The target was Ibp1, a Cdc25 phosphatase from Sordariomycetes fungi, possibly represented here by a single domain. The binding site, a mix of nonpolar and acidic residues, was approached by a helical minibinder of 63 residues.

Target sequence: MSRFTIANLPRMEVAALSEQLRTLQAPDNSIAVVDVRDGDHIGGHIKGSKWVPSHQFDAQLPTLLRQLENTQTVVFHCALSKQRGPSAALQYIRAREAEHGAASIAAPDSANMSARTDSNDQRTSELEGEAHQKYTPVAQKVCVLRGGFSKWQEAHGTDERLTEAYVKDLWEDY

Starting binder sequence: NNNSEDERMYRILEKRMIEILRKIYDRGLAARFRRHLEKFLDRRDFKSARIVLDNLEAYIKLQ

A model of the two together, with the target as the first chain:
């Protein structure tokens, strides 16, 4: 069972993501964006995002885990980030933890602050901790883009450095 | 001034629209995009039509 729920999944604001994307330098494994929209992907997408439609997510998950193994932050989103994005993030987290252990995913923000600071595990489990750490890639942050592409396009749809294939008229009803 | 050029482009993109929309399994999605594409073509917004058609081709590969 994952430590994560829909309610406690970390969220990233549109402005925070755009700032991180503007400062990327190649080669860069600091952040990746996973877009799980289906046909509603048409009308624009975040530049550089990986398009993994929700109906293919289970089939593509092993490949996605390999591609993102050493990425520091992974941001999932759909159109509104209320259902498909959070569900994909939870599935991804579960699969990564199953492969690499709980230390491979950074803890949820609020739960992490209260539990870990009083532990004596560092001294009594040094051999196990070091072996575990030696095989664990990174403590990856996995979060969901708040507001999804709907909110992203309001702020950055026309910015060609950040958004690709944007067609404004398709968003007139959102 | 370029009415014949626009008319030729309209016909090219309309034919492309018909061929692409035929390949979409989700008929509600196809109907939605037909309405948008027809609007773009009617007002000679060929750039928007082309972008949507390109993206629909990519969608078809993943459906």
């Amino acid at each position: 069972m994952s430590r994560f729920t829909i309610a406690n999944l970390p969220r990233m604001e549109v402005a925070a993501l755009s700032e991180q994307l503007r400062t990327l330098q190649a080669p860069d494994n600091s952040i990746a964006v996973v877009d799980v929209r289906d046909g509603d992907h048409i009308g624009g997408h975040i530049k550089g995002s990986k398009w993994v439609p929700s109906h293919q997510f289970d089939a593509q998950l092993p490949t996605l885990l390999r591609q993102l193994e050493n990425t520091q932050t992974v941001v999932f989103h759909c159109a509104l980030s209320k259902q498909r994005g959070p569900s994909a993030a939870l599935q991804y987290i579960r699969a990564r933890e199953a492969e690499h252990g709980a230390a491979s995913i950074a803890a949820p923000d609020s739960a992490n602050m209260s539990a870990r600071t009083d532990s004596n595990d560092q001294r009594t489990s040094e051999l196990e901790g070091e072996a575990h750490q030696k095989y664990t890639p990174v403590a990856q942050k996995v979060c969901v883009l708040r507001g999804g592409f709907s909110k992203w396009q309001e702020a950055h749809g026309t910015d060609e450095r950040l958004t690709e294939a944007y067609v404004k008229d398709l968003w007139e009803d959102y | 001034n370029n009415n014949s050029e626009d008319e030729r482009m309209y016909r090219i993109l309309e034919k492309r629209m018909i061929e692409i929309l035929r390949k979409i399994y989700d008929r509600g999605l196809a109907a939605r995009f037909r309405r948008h594409l027809e609007k773009f073509l009617d007002r000679r917004d060929f750039k928007s039509a082309r972008i949507v058609l390109d993206n629909l081709e990519a969608y078809i590969k993943l459906q």

On the target, the site brought together D38, G39 and I42, the region from W51 to Q56, and a stretch near the C-terminus that included A165, V167, D169 and L170. The binder met it with its second and third helices. All structures and outcomes here came from a predictive model, with no experimental check. Each variant was built on and compared with the reference, the best design up to that point, and all substitutions were in the binder.

V52A/Q63M was predicted to bind far worse than the starting design. V52, on helix 3, had rested against target V167, while Q63, at the binder's tip, had only grazed target H55. The model could not place the variant reliably. Alanine may have left a gap beside V167, but the two substitutions could not be judged separately.

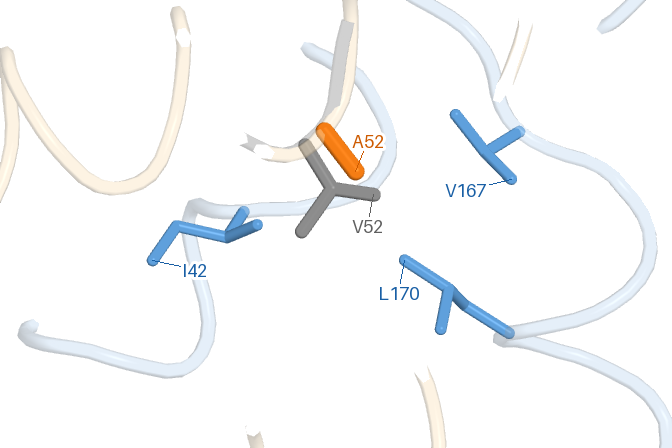
V52A laid onto the earlier design's pose near target I42, V167 and L170, with the old side chain gray, the new one orange and target residues blue. The close-ups each come from a single predicted structure, whose polar contacts are dashed; the discussion ignores those that don't recur across predictions.

With V52S, predicted affinity fell sharply. The contact between binder V52 and target V167 gave way to an uncertain binding position. Changing this residue alone was thus enough for a large loss, probably because a small, polar serine cannot cover a hydrophobic neighbor as valine does.

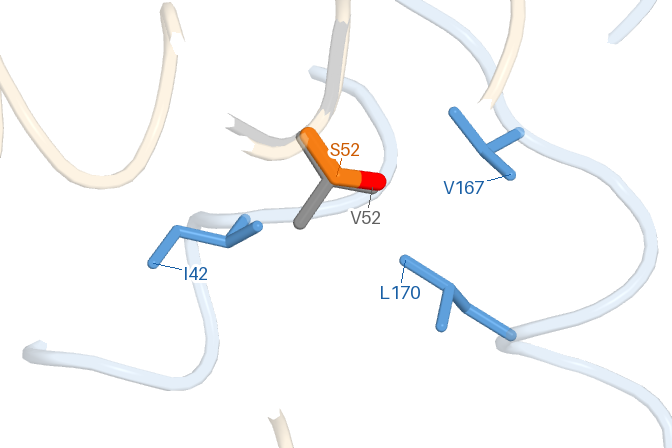
V52S laid onto the earlier design's pose, with target I42, V167 and L170.

L29V underperformed in silico. The leucine on helix 2 had lain against target G39, whereas valine kept no consistent contact with the target. Glycine offers no side chain to meet halfway, so the extra reach of leucine probably mattered.

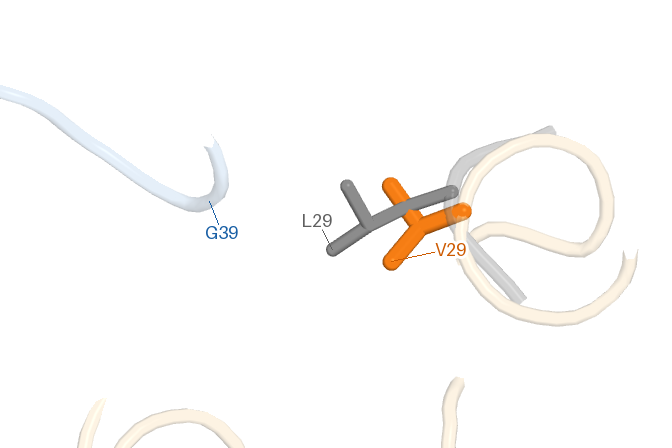
L29V beside target G39.

R32F/F40Y was less likely to bind, by the model. Both positions were on helix 2, where R32 had brushed target L170 and F40 had packed against target V167 and D169. No dependable pose emerged, and the loss could have come from the missing positive charge, the added hydroxyl or both.

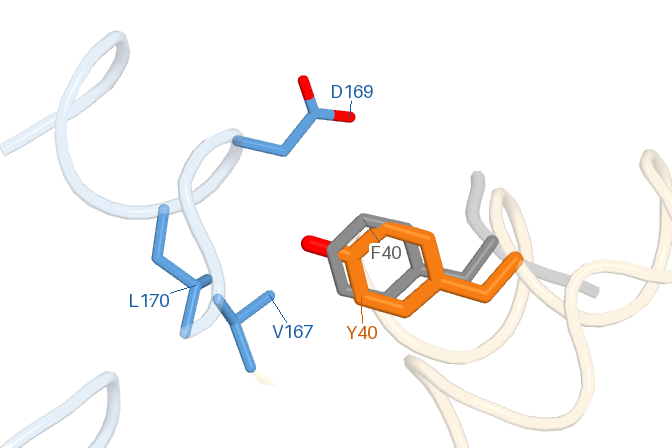
F40Y with target V167, D169 and L170.

L56W was far inferior by the score. Binder L56, on helix 3, had sat against target I42, but with tryptophan the model found no convincing arrangement of the complex. The indole ring was plausibly too bulky for a space that suited leucine.

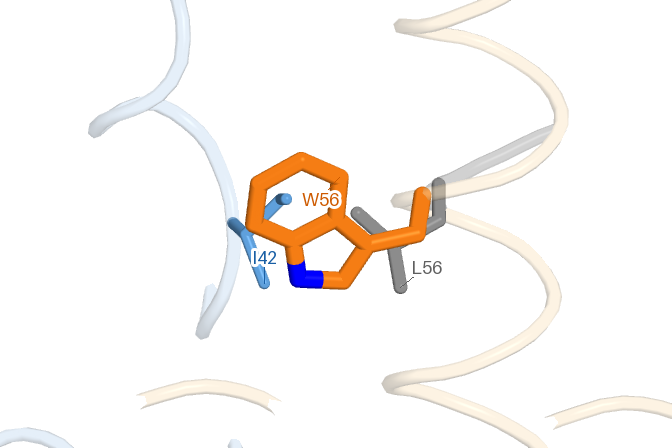
L56W next to target I42.

Predicted affinity dropped steeply with Y59N. The tyrosine on helix 3 had spread across target D38, G39, I42 and W51, and the asparagine variant could not be positioned with confidence. A short amide probably could not replace the broad surface of an aromatic ring.

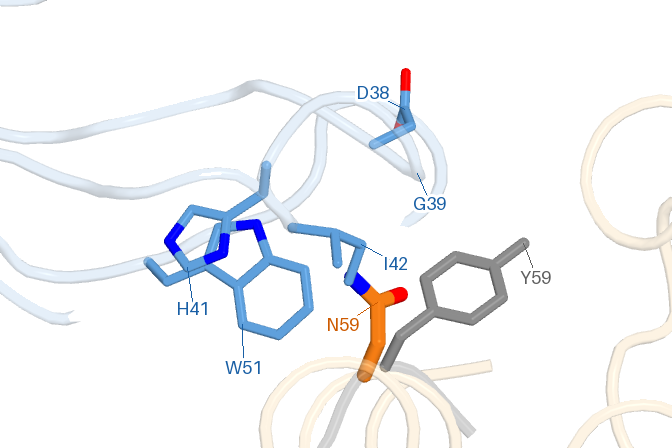
Y59N among target D38, G39, H41, I42 and W51.

I51V was predicted to bind worse. Like the isoleucine before it, the valine on helix 3 touched target A165 and V167. The unchanged partners did not explain the loss, although a side chain one carbon smaller may have filled the space less snugly.

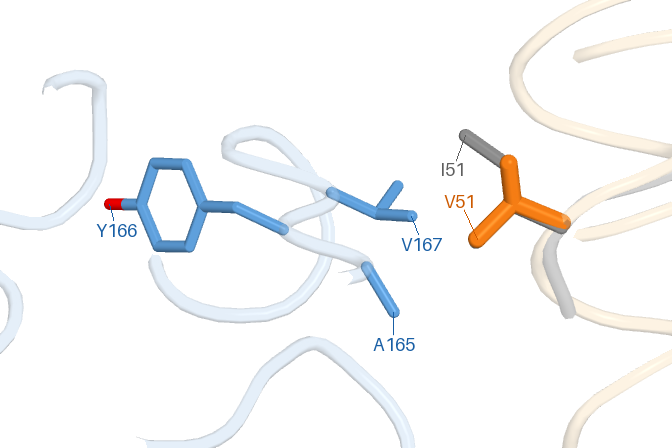
I51V with target A165, Y166 and V167.

N55E outperformed the reference in silico by a wide margin. The asparagine on helix 3 had packed against target I42, and glutamate kept that contact while extending to target A165. Its longer chain may have bridged these two parts of the site while keeping a polar end in contact with water. No salt bridge appeared to account for the gain. This variant became the reference.

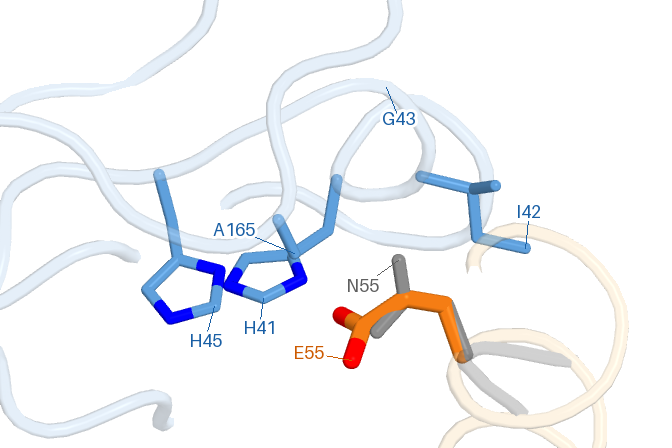
N55E with target H41, I42, G43, H45 and A165.

E19R left predicted affinity about the same. Neither residue at this helix 1 position made lasting contact with the target, which was probably why a charge reversal mattered so little. The reference kept E19.

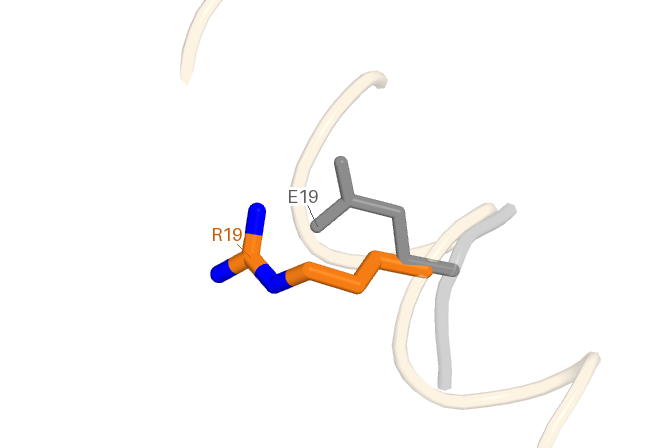
E19R, with no target residue close enough to be drawn.

F40L was far less likely to bind, by the model. In the reference, the phenylalanine on helix 2 lay against target V167, D169 and L170, but leucine retained only D169. Both hydrophobic partners were lost, suggesting that the position needed the breadth of the ring as well as its nonpolar character.

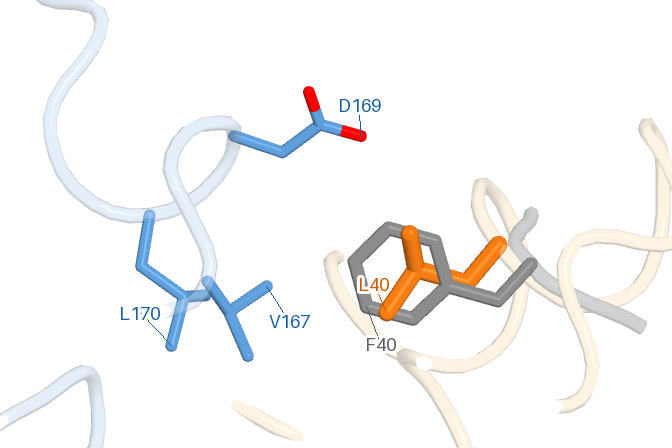
F40L with target V167, D169 and L170.

E55L was predicted to bind much worse. Glutamate had reached target I42 and A165, yet the leucine variant had no well-defined pose. Although those partners were nonpolar, a branched hydrocarbon apparently could not stand in for a flexible side chain with a charged tip.

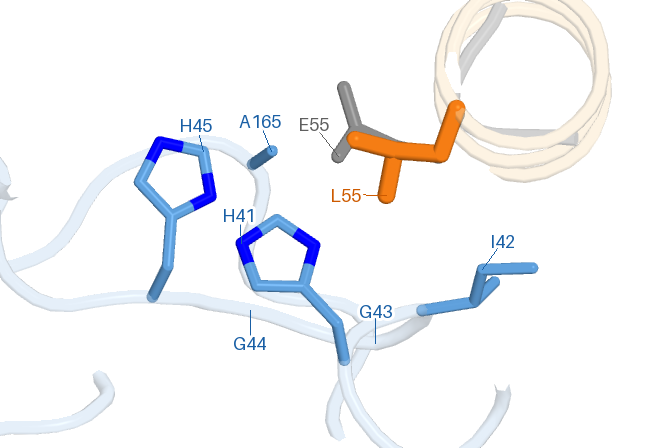
E55L with target H41, I42, G43, G44, H45 and A165.

Q63N lowered predicted affinity greatly. The terminal glutamine had only skimmed target H55 and Q56, whereas asparagine formed a hydrogen bond to H55, and binder H36 gained contact with target D173. However, binder L62 lost its backbone hydrogen bond to target H55, and binder Y59 lost contact with target D38. The new bond may have come at the expense of how well the end of helix 3 was seated.

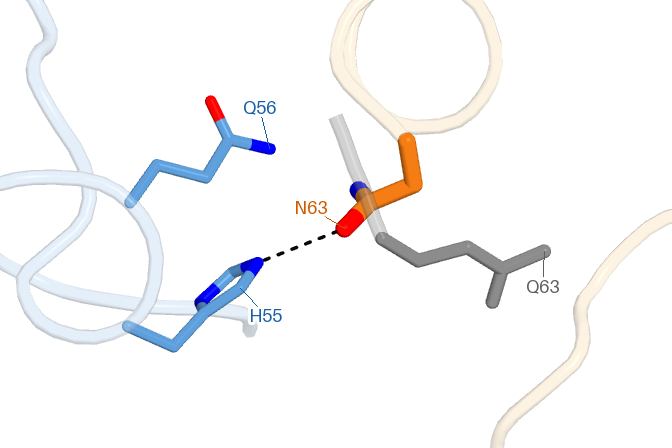
Q63N beside target H55 and Q56.

Y59I was inferior by the score. Isoleucine held on to target I42 and W51 but gave up D38 and G39. Nearby, binder V52 traded target V167 for I42, binder E55 left target A165 and hydrogen-bonded to target H41, and binder L62 lost its backbone bond to target H55. Taken with Y59N, this suggested that a nonpolar side chain could do part of tyrosine's job, while the ring provided fuller coverage.

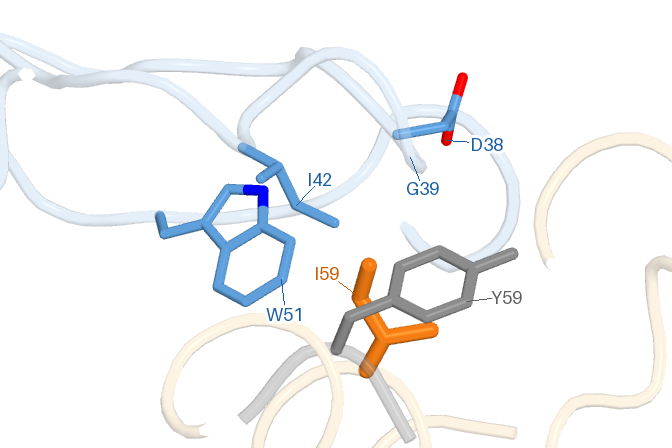
Y59I with target D38, G39, I42 and W51.

L56E underperformed badly in silico. Where leucine had packed against target I42, glutamate hardly reached it, and the binder shifted. Binder R32 and R35 found target L170 and binder H36 met target I42, but binder F33 lost both I42 and L170, and binder F40 lost target D169. A charge at this hydrophobic spot was probably costly, and together with L56W the result pointed to a need for a medium-sized nonpolar residue.

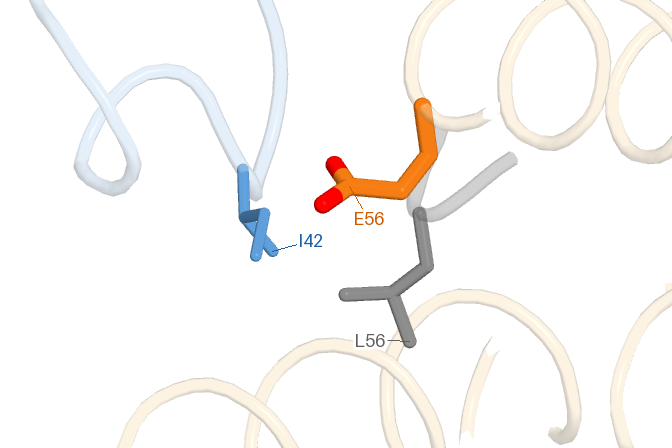
L56E next to target I42.

With R43E, the binder was predicted to bind far worse. The arginine on helix 2 had formed a salt bridge with target D169, and glutamate put a negative charge beside that same aspartate. Exchanging attraction for repulsion was the likely cause.

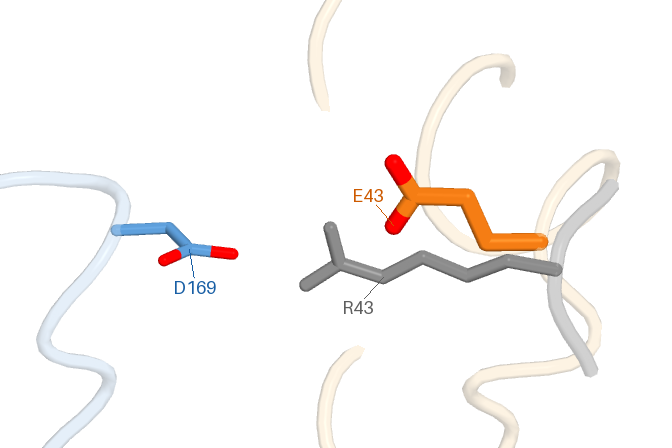
R43E facing target D169.

I24V/A58K raised predicted affinity. Binder position 24, in a loop, had no stable target contact before or after, and position 58, on helix 3, only grazed target W51 as either alanine or lysine. The contacts did not explain the gain, and neither substitution could be credited alone. Both were carried into the new reference.

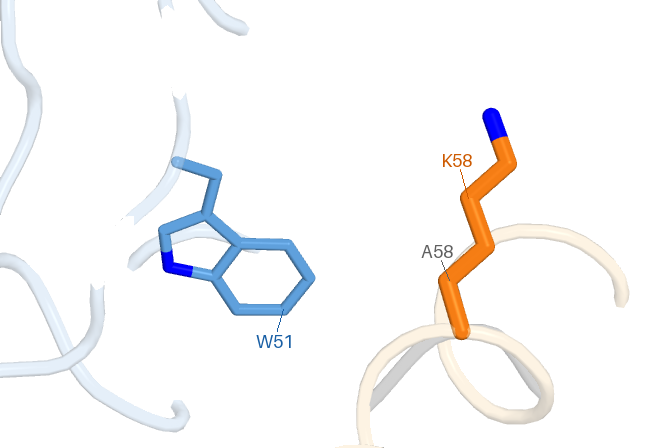
A58K near target W51.

K58V was less likely to bind, by the model. Valine packed against target W51, which lysine had only brushed, so closer contact was not enough. Lysine's charge may have suited this acidic site, or valine's lower helix propensity may have been a handicap. The result favored lysine over valine without settling which substitution had helped in I24V/A58K.

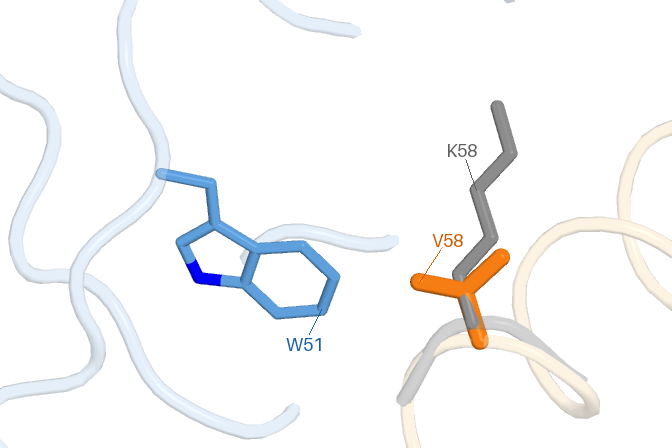
K58V near target W51.

F33M was superior by the score. Methionine on helix 2 kept the contacts that phenylalanine had made with target I42 and L170. In addition, binder R32 gained a hydrogen bond to the backbone of target L170, and binder V52 now packed against that leucine. The slimmer, more flexible side chain may have let its neighbors settle closer. F33M joined the reference.

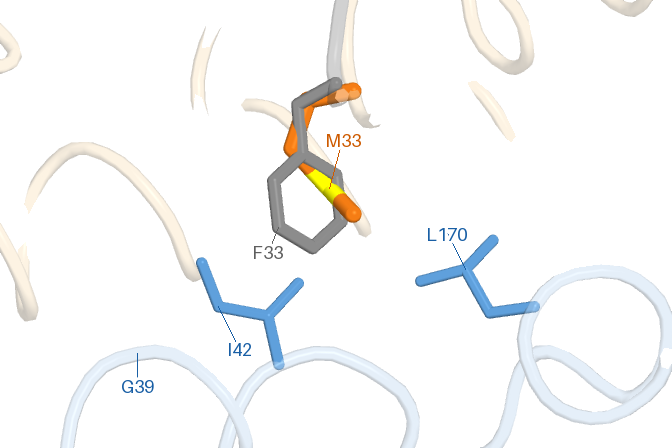
F33M with target G39, I42 and L170.

Predicted affinity fell with E55W. Glutamate had touched target I42 and A165, while tryptophan left A165, packed against target G39, H41, I42 and W51, and hydrogen-bonded to H41. Elsewhere, binder L29 lost target G39, and binder M33 and F40 both lost target L170. The large ring seemed to win local contacts at the cost of those along helix 2.

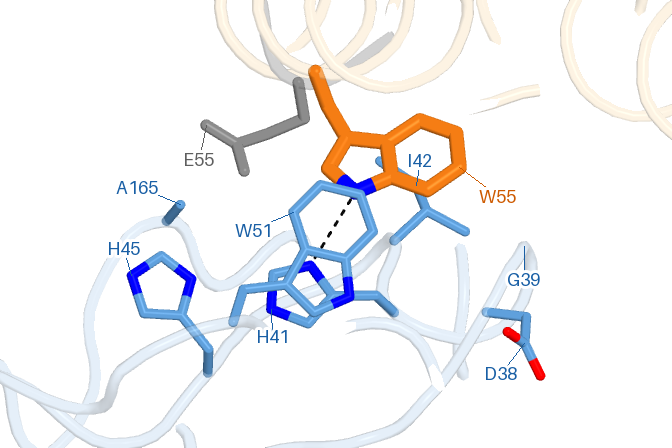
E55W with target D38, G39, H41, I42, H45, W51 and A165.

The best design overall carried I24V/F33M/N55E/A58K. It was predicted to bind far better than the starting design, and the model was confident in its interface.

Final binder sequence: NNNSEDERMYRILEKRMIEILRKVYDRGLAARMRRHLEKFLDRRDFKSARIVLDELEKYIKLQ

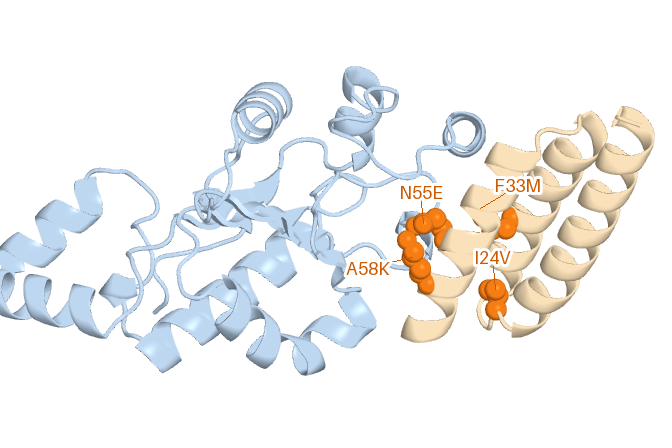
The final complex, with the target pale blue, the binder pale orange and side chains that differ from the start shown as orange spheres.

For this target, the predictions favored a closely fitted nonpolar core. Binder M33 and L56 met target I42, while binder F40, I51 and V52 covered target V167 and, between them, A165 and L170. These positions called for a flexible methionine at 33, a phenylalanine ring at 40 and aliphatic residues of the original size at 51, 52 and 56. Binder L29 needed the length to reach target G39, and the ring of binder Y59 was preferred across target D38, G39 and W51. Binder L62 lay against target W51 and P53 and made backbone hydrogen bonds to target H55 and Q56, though it was never varied.

Around that core, the predictions favored glutamate at binder position 55, spanning target I42 and A165, arginine at 43 opposite target D169, lysine over valine at 58 and glutamine at 63. Binder R32 formed a salt bridge with target D173 and hydrogen bonds to target L170 and Y174, although it was never changed on its own. The model disfavored smaller or polar replacements in the core, bulk or charge at 56, leucine or tryptophan at 55, and a negative charge at 43. It also weighed against gaining a local contact at the price of established ones elsewhere in the interface.